# Variants of an antibody Fv against an enterococcal LysM domain protein

An arginine stood out in the modelled binding site of this LysM domain protein from Enterococcus. Set in a strand, it offered an antibody Fv a charge to pair with, a long side chain to lie against and a backbone open to hydrogen bonding.

Target sequence: MAKEKKASSKEENKKELSKTTQKTIHTVSEGETASEIATRYHMSLRKLLDLNELESSNQVTEGIRLLVE

Starting Fv: VH: QVQLQQSGPRLVRPSQTLSLTCAISGDSGKKGNVFWSWIRQSPSRGLEWLGRTSTSRYSSNDYAVSVKSRITVNPDTSRNQFTLQLNSVTPEDTALYYCARFDFQTPAFDIWGQGTLVTVSS VL: QSALTQPASVSGSPGQSITISCTGTSSDIGYYDFVSWYQQHPDKAPKVLLYEVSKRASGVSSRFSGSKSGNTASLTISGLQAEDQADYHCSSLDSNLRTVFGGGTKLTVL

Computed backbone of the complex, before any changes:
Amino acid sequence: MAKEKKASSKEENKKELSKTTQKTIHTVSEGETASEIATRYHMSLRKLLDLNELESSNQVTEGIRLLVE
Amino acid sequence: QVQLQQSGPRLVRPSQTLSLTCAISGDSGKKGNVFWSWIRQSPSRGLEWLGRTSTSRYSSNDYAVSVKSRITVNPDTSRNQFTLQLNSVTPEDTALYYCARFDFQTPAFDIWGQGTLVTVSS
Amino acid sequence: QSALTQPASVSGSPGQSITISCTGTSSDIGYYDFVSWYQQHPDKAPKVLLYEVSKRASGVSSRFSGSKSGNTASLTISGLQAEDQADYHCSSLDSNLRTVFGGGTKLTVL
């Protein structure tokens, strides 16, 4: 039981990592925050900002195009 | 005002590696939201996007399917440049090679290098 | 991933309007609204004319306009002038964030 659970979890982790390498473009909507976008795409806020070479969430404003994964 | 200046050999023999450099001047390298790209042009195939790199530590390179087994595009932020390496070239790789900046916010190739005509022949 | 289809050539007389089409699929030109157009004179690098379907790059004449319907984008040049004689290329980002180009269109001004 424990080994089957570990093997299943390991397989799920590989699947998840493979899934998260695909990048797309998200255009920031009116009132949308960097934290909401990060949560939506299963990213940490820091990773979202770093991926787009932004220093702070204040730079995430309506109409900005962000690379997300 | 950013400018792109290309350098590299103009004649390459079949099976060798084509190597080109694109130097960035003006804004010491655009930070985020840009892709540094290579595009080539031939009479038979027109403009053909080859690949891109980014300076973001989380961004990965991407390449056209047609060349991805033979191509590498690398940033060199310390020298404010990026490079193209295309391995195992054939005469089909003879083309006018451009580097270009893709500005993510437009989005478009808003700055182009001057072009380097590379001939692959024995 | 798929090449965009443009007519190989178009022609017009000074003062006329001409339109260049660019057709792809739902996975490229139809996926985003990130269509751009480039003008290329002989022995010169391409220069961006339009981006995001219809927005003009800085310094580009209002004689150049763009549109998209479904999987087809169009570049229209009104009040055709001799200096408009050039090659015109369309481009799009596809669903994988890769760039695809059209085959190019040679415009001849008669």

Every structure here, and every gain, loss or tie, was computed rather than measured. Binder residues are marked HC (heavy chain) or LC (light chain), and unmarked residues belong to the target. Numbering is sequential along each chain.

The arginine, R65, formed a salt bridge with LC E52 and hydrogen bonds with HC Q105. HC F104 lay across I25, R65, L66 and L67, while LC Y32, LC F34 and LC L97 gathered around I25. CDR-H2 faced E53 and the helical residues K47, D50 and L51. Each mutant was made from, and compared with, the best design so far, called the parent.

## HC S56I + LC N96L

With these replacements, the binder was predicted to match the parent. In CDR-H2, isoleucine gave up the serine's hydrogen bonds to the D50 and L51 backbone but still contacted E53. In CDR-L3, leucine lost the asparagine's hydrogen bond to Q22. These bonds appeared dispensable.

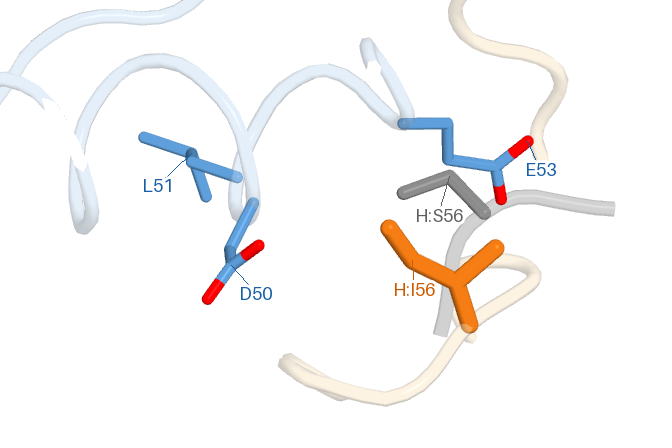
HC S56I beside D50, L51 and E53, with the old side chain gray, the new one orange and target residues blue. The close-ups each come from a single predicted structure, whose polar contacts are dashed; only those that persist from model to model count as bonds in the text.

## HC S56V

With valine here, computed binding stayed level. Lacking a hydroxyl, it lost the same bonds to D50 and L51, although its backbone still bonded to E53. A new hydrogen bond from HC N33 to N52 may have compensated.

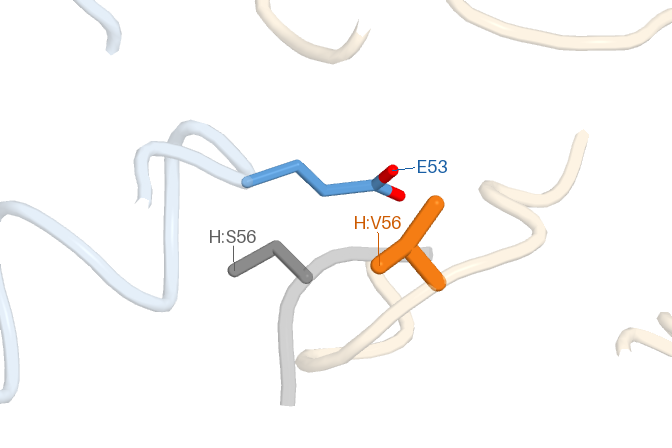
HC S56V near E53, with the old binder laid onto the new pose.

## LC Y32W

Under LC Y32W, predicted affinity went up, and this mutant became the parent. The CDR-L1 tyrosine had rested on I25 and hydrogen-bonded to its backbone. Tryptophan kept only the packing, so its broader ring probably covered the nonpolar side chain well enough to outweigh the lost bond.

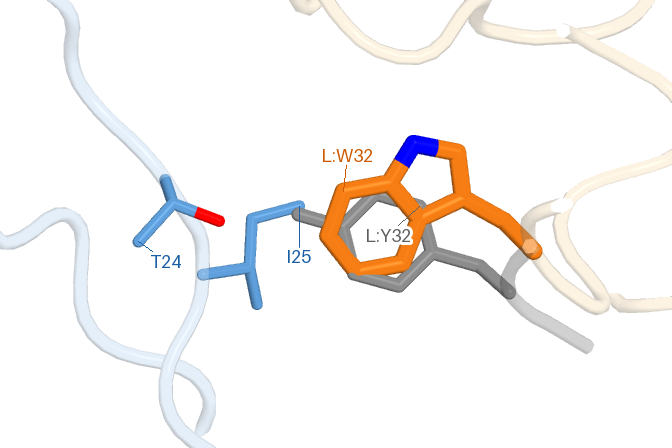
LC Y32W beside T24 and I25.

## HC Y58D

With HC Y58D in place, the target was engaged as well as by the parent, according to the prediction. The CDR-H2 tyrosine had lain against K47 and D50, whereas aspartate found no lasting partner. HC N33 and HC S56 also lost contacts with L51. Why these losses cost so little was unclear.

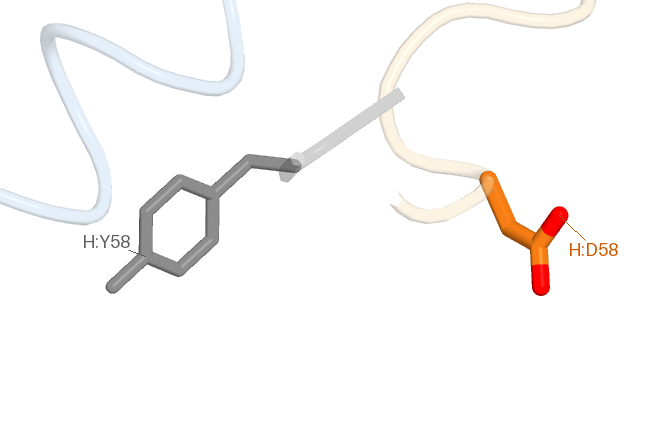
HC Y58D, with the old binder laid onto the new pose and no target residue near enough to draw.

## HC S54V

The model suggested that this mutant might well bind just as before. In the parent, this CDR-H2 serine hydrogen-bonded to E53, which valine only grazed. An exposed hydrogen bond often contributes little because water can replace it, as may have happened here.

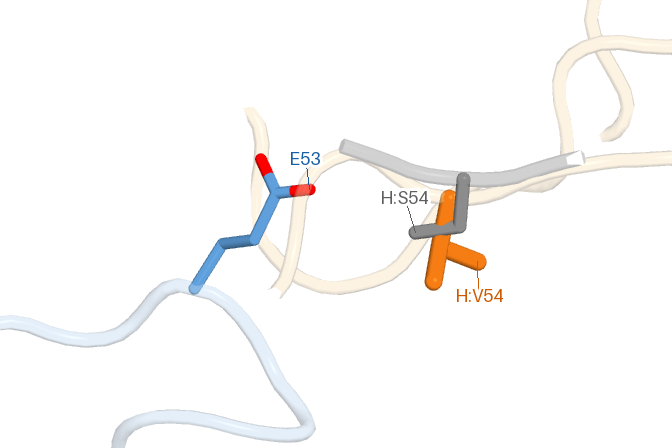
HC S54V beside E53.

## LC W32T

Following LC W32T, the complex was predicted to be less stable, so tryptophan stayed. Threonine made no sustained contact with the target, HC F104 slipped off R65 and L66, and LC K55 brought a positive charge near R65. The order of tryptophan, tyrosine and threonine suggested that I25 rewarded a broad aromatic cover.

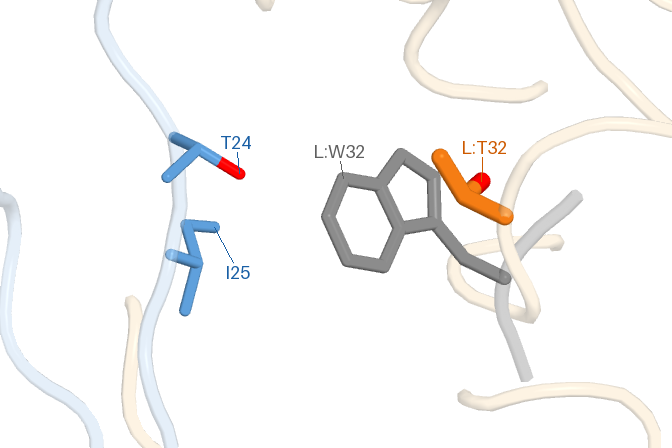
LC W32T beside T24 and I25.

## HC S54Y + LC F34K

With both in place, the binder was predicted to underperform the parent. HC Y54 lost the serine's bond to E53. In CDR-L1, lysine replaced a ring that had touched I25 and R65, setting like charges together. Since losing the E53 bond had been tolerated in HC S54V, lysine was the likelier cause, though it was not tested alone.

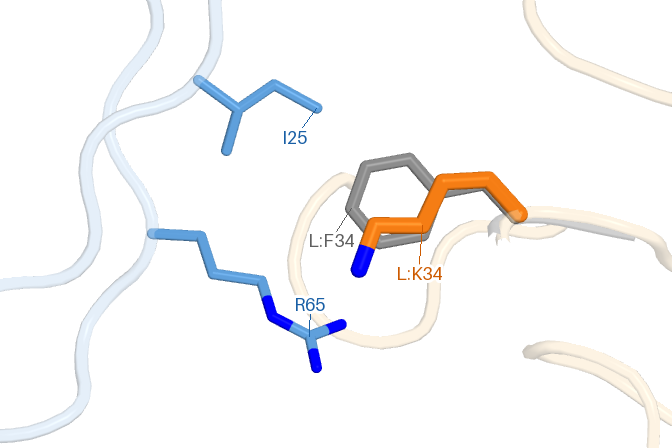
LC F34K near I25 and R65, with the old binder laid onto the new pose.

## HC S56D

With aspartate here, modelled binding stayed level. The serine's bond to the D50 backbone disappeared, while aspartate leaned on L51 and E53 and bonded to E53 through its own backbone. Repulsion between the neighbouring carboxylates may have cancelled any benefit.

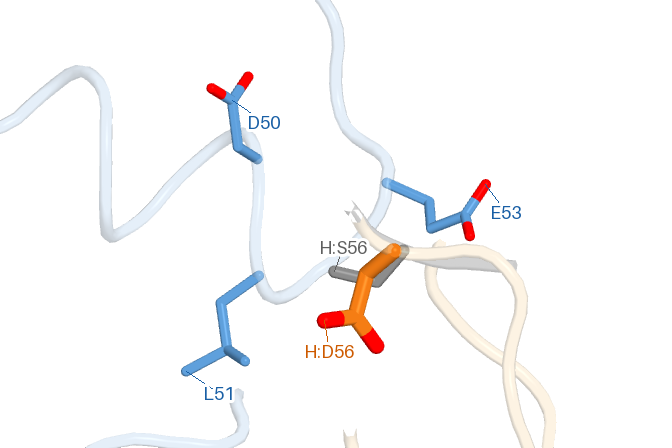
HC S56D near D50, L51 and E53, with the old binder laid onto the new pose.

## HC S56A + HC Q105Y

Under this pair, predicted affinity went down. The mutant could not be placed reliably on the target, leaving its contacts unknown. Earlier tolerance at HC S56 cast suspicion on the CDR-H3 replacement, where glutamine had both lain against R65 and hydrogen-bonded with it, but the two effects were not separated.

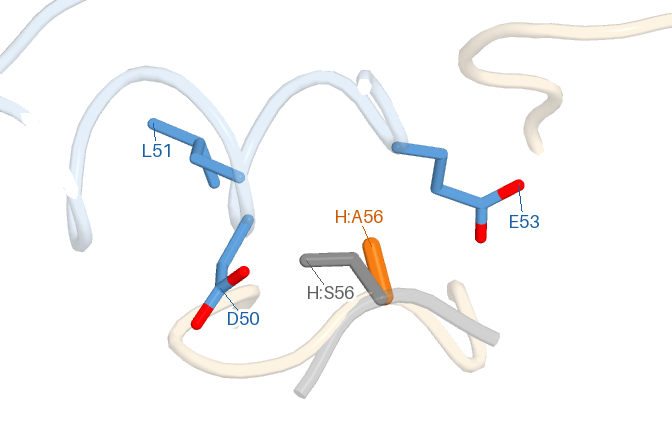
HC S56A with D50, L51 and E53.

## HC Y58F + LC L97E

With these replacements, the target was predicted to be engaged far worse than by the parent. No dependable binding geometry emerged. The CDR-L3 leucine had covered K23, T24 and I25, and a carboxylate would plausibly be costly to bury there. HC Y58 had already tolerated a harsher replacement, which supported this reading without proving it.

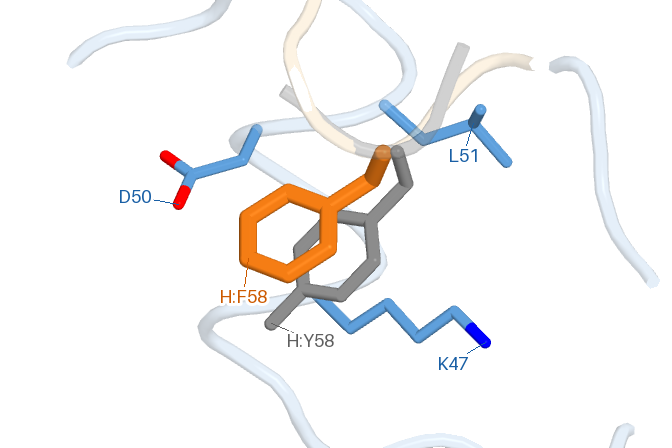
HC Y58F with K47, D50 and L51.

## HC S59T + HC P107M

With this pair, the binder was expected to bind more avidly, and both replacements were carried forward. In CDR-H3, proline had only brushed R65, whereas the long, flexible methionine settled against both I25 and R65. In CDR-H2, threonine came lightly against K23, L51 and L67, where serine had had no regular partner. The HC Y58 backbone gained a hydrogen bond to K23, although HC F104 lost contact with R65 and L66. Added nonpolar contact was a plausible reason, but neither replacement could be credited alone.

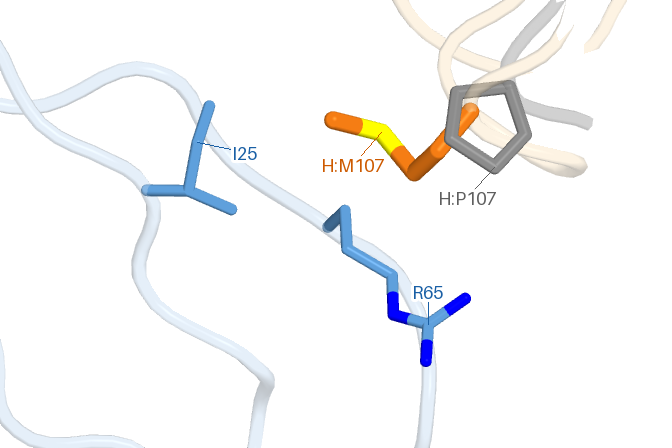
HC P107M beside I25 and R65.

## HC S56N

Following HC S56N, the modelled complex was less stable. In the new parent, the serine's backbone bonded to E53. Asparagine traded this for a bond to the D50 backbone and contact with L51. Serine had made those same contacts in the previous parent, so they did not readily explain the decline.

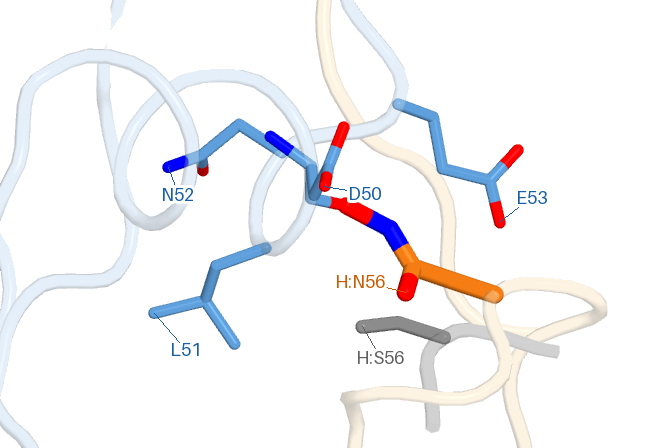
HC S56N among D50, L51, N52 and E53.

## HC N33L

With HC N33L in place, the binder was predicted to outperform the parent, which it succeeded. The CDR-H1 asparagine had touched N52 and bonded to the L51 backbone. Leucine stayed against N52, formed a main-chain hydrogen bond with it and reached L67. HC F104 regained R65 and L66, and HC S56 bonded to the L51 backbone. Leucine probably helped by extending the hydrophobic cluster around L67.

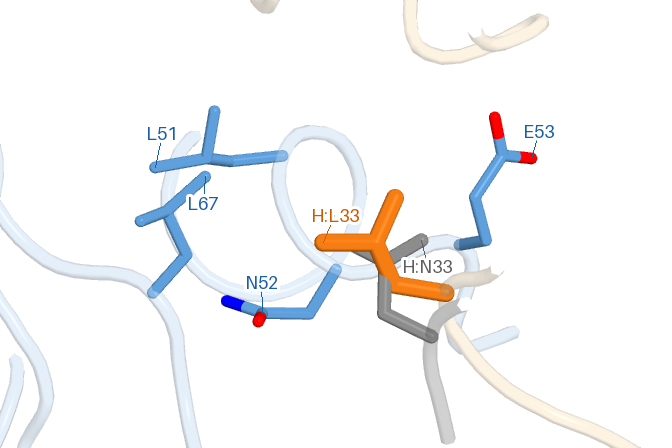
HC N33L among L51, N52, E53 and L67.

## HC Y58I + LC L97W

With both in place, computed binding fell. HC I58 kept D50 and L51 but lost K47, while LC W97 kept I25 but lost K23. The salt bridge from HC R57 to D50 also disappeared. The bulky indole may have fitted the leucine's space poorly, though either replacement could have been responsible.

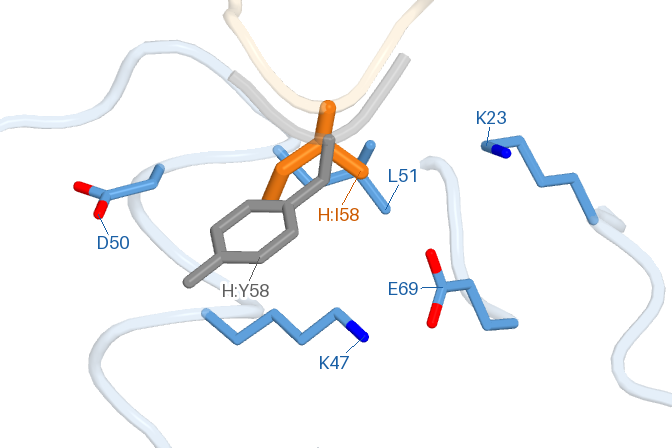
HC Y58I with K23, K47, D50, L51 and E69.

## HC R57K

Under HC R57K, predicted affinity held steady. Lysine preserved the positive charge in CDR-H2 but scarcely reached D50, the arginine's salt-bridge partner. HC L33 meanwhile gained contact with E53. Either the bridge was worth little or the new contact made up for it.

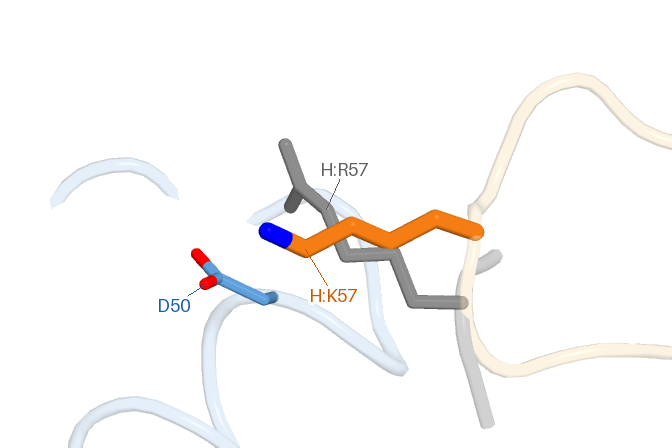
HC R57K beside D50.

## HC T55I + HC R57N

With this pair in place, the target was predicted to be engaged better than by the parent, and both replacements were kept. Isoleucine lost the threonine's hydrogen bond to E53, and asparagine abandoned the salt bridge to D50. Elsewhere, HC L33 gained contact with E53 and LC L97 with T24. Releasing these CDR-H2 links may have let other loops settle, but the local contacts did not explain the gain.

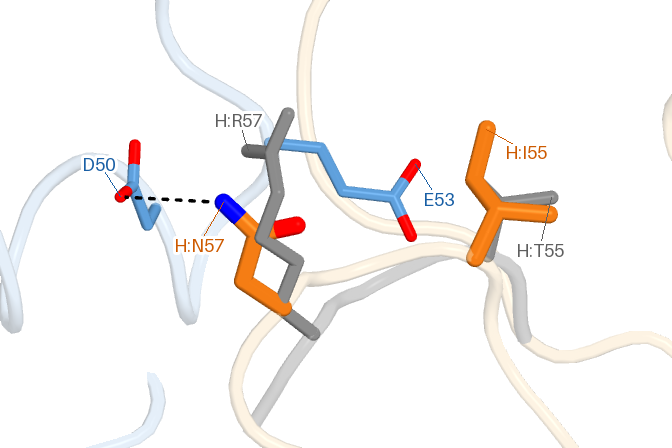
HC T55I + HC R57N with D50 and E53.

## The resulting Fv

The best design combined LC Y32W with HC N33L + HC T55I + HC R57N + HC S59T + HC P107M. It was predicted to be far better than the starting Fv, and its interface was modelled with confidence. CDR-H1 also supplied a salt bridge from HC K31 to E55 and a main-chain hydrogen bond between HC G32 and E53.

Final Fv: VH: QVQLQQSGPRLVRPSQTLSLTCAISGDSGKKGLVFWSWIRQSPSRGLEWLGRTSISNYTSNDYAVSVKSRITVNPDTSRNQFTLQLNSVTPEDTALYYCARFDFQTMAFDIWGQGTLVTVSS VL: QSALTQPASVSGSPGQSITISCTGTSSDIGYWDFVSWYQQHPDKAPKVLLYEVSKRASGVSSRFSGSKSGNTASLTISGLQAEDQADYHCSSLDSNLRTVFGGGTKLTVL

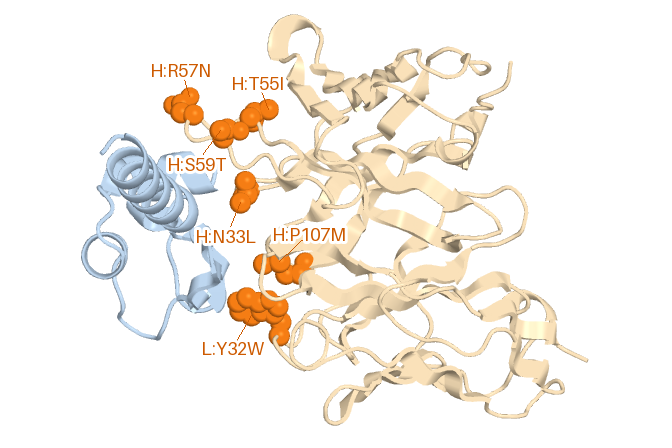
The whole final complex, with the target pale blue, the binder pale orange and side chains that differ from the start as orange spheres.

## What the target asked of a binder

The predictions favored nonpolar cover over the strand residues I25, R65 and L67. That meant a large aromatic at LC 32, leucine at HC 33, and the retained phenylalanines at HC 104 and LC 34 and leucine at LC 97. Methionine at HC 107 was favored together with threonine at HC 59. HC Q105 and LC E52 remained the polar partners of R65.

Polar side-chain links from CDR-H2 to D50 and E53 appeared largely expendable, and isoleucine at HC 55 with asparagine at HC 57 fared better without them. The predictions disfavored a small threonine at LC 32 and asparagine at HC 56. On the weaker evidence of paired replacements, they also argued against a positive charge at LC 34, tyrosine at HC 105, and an acidic or very bulky side chain at LC 97.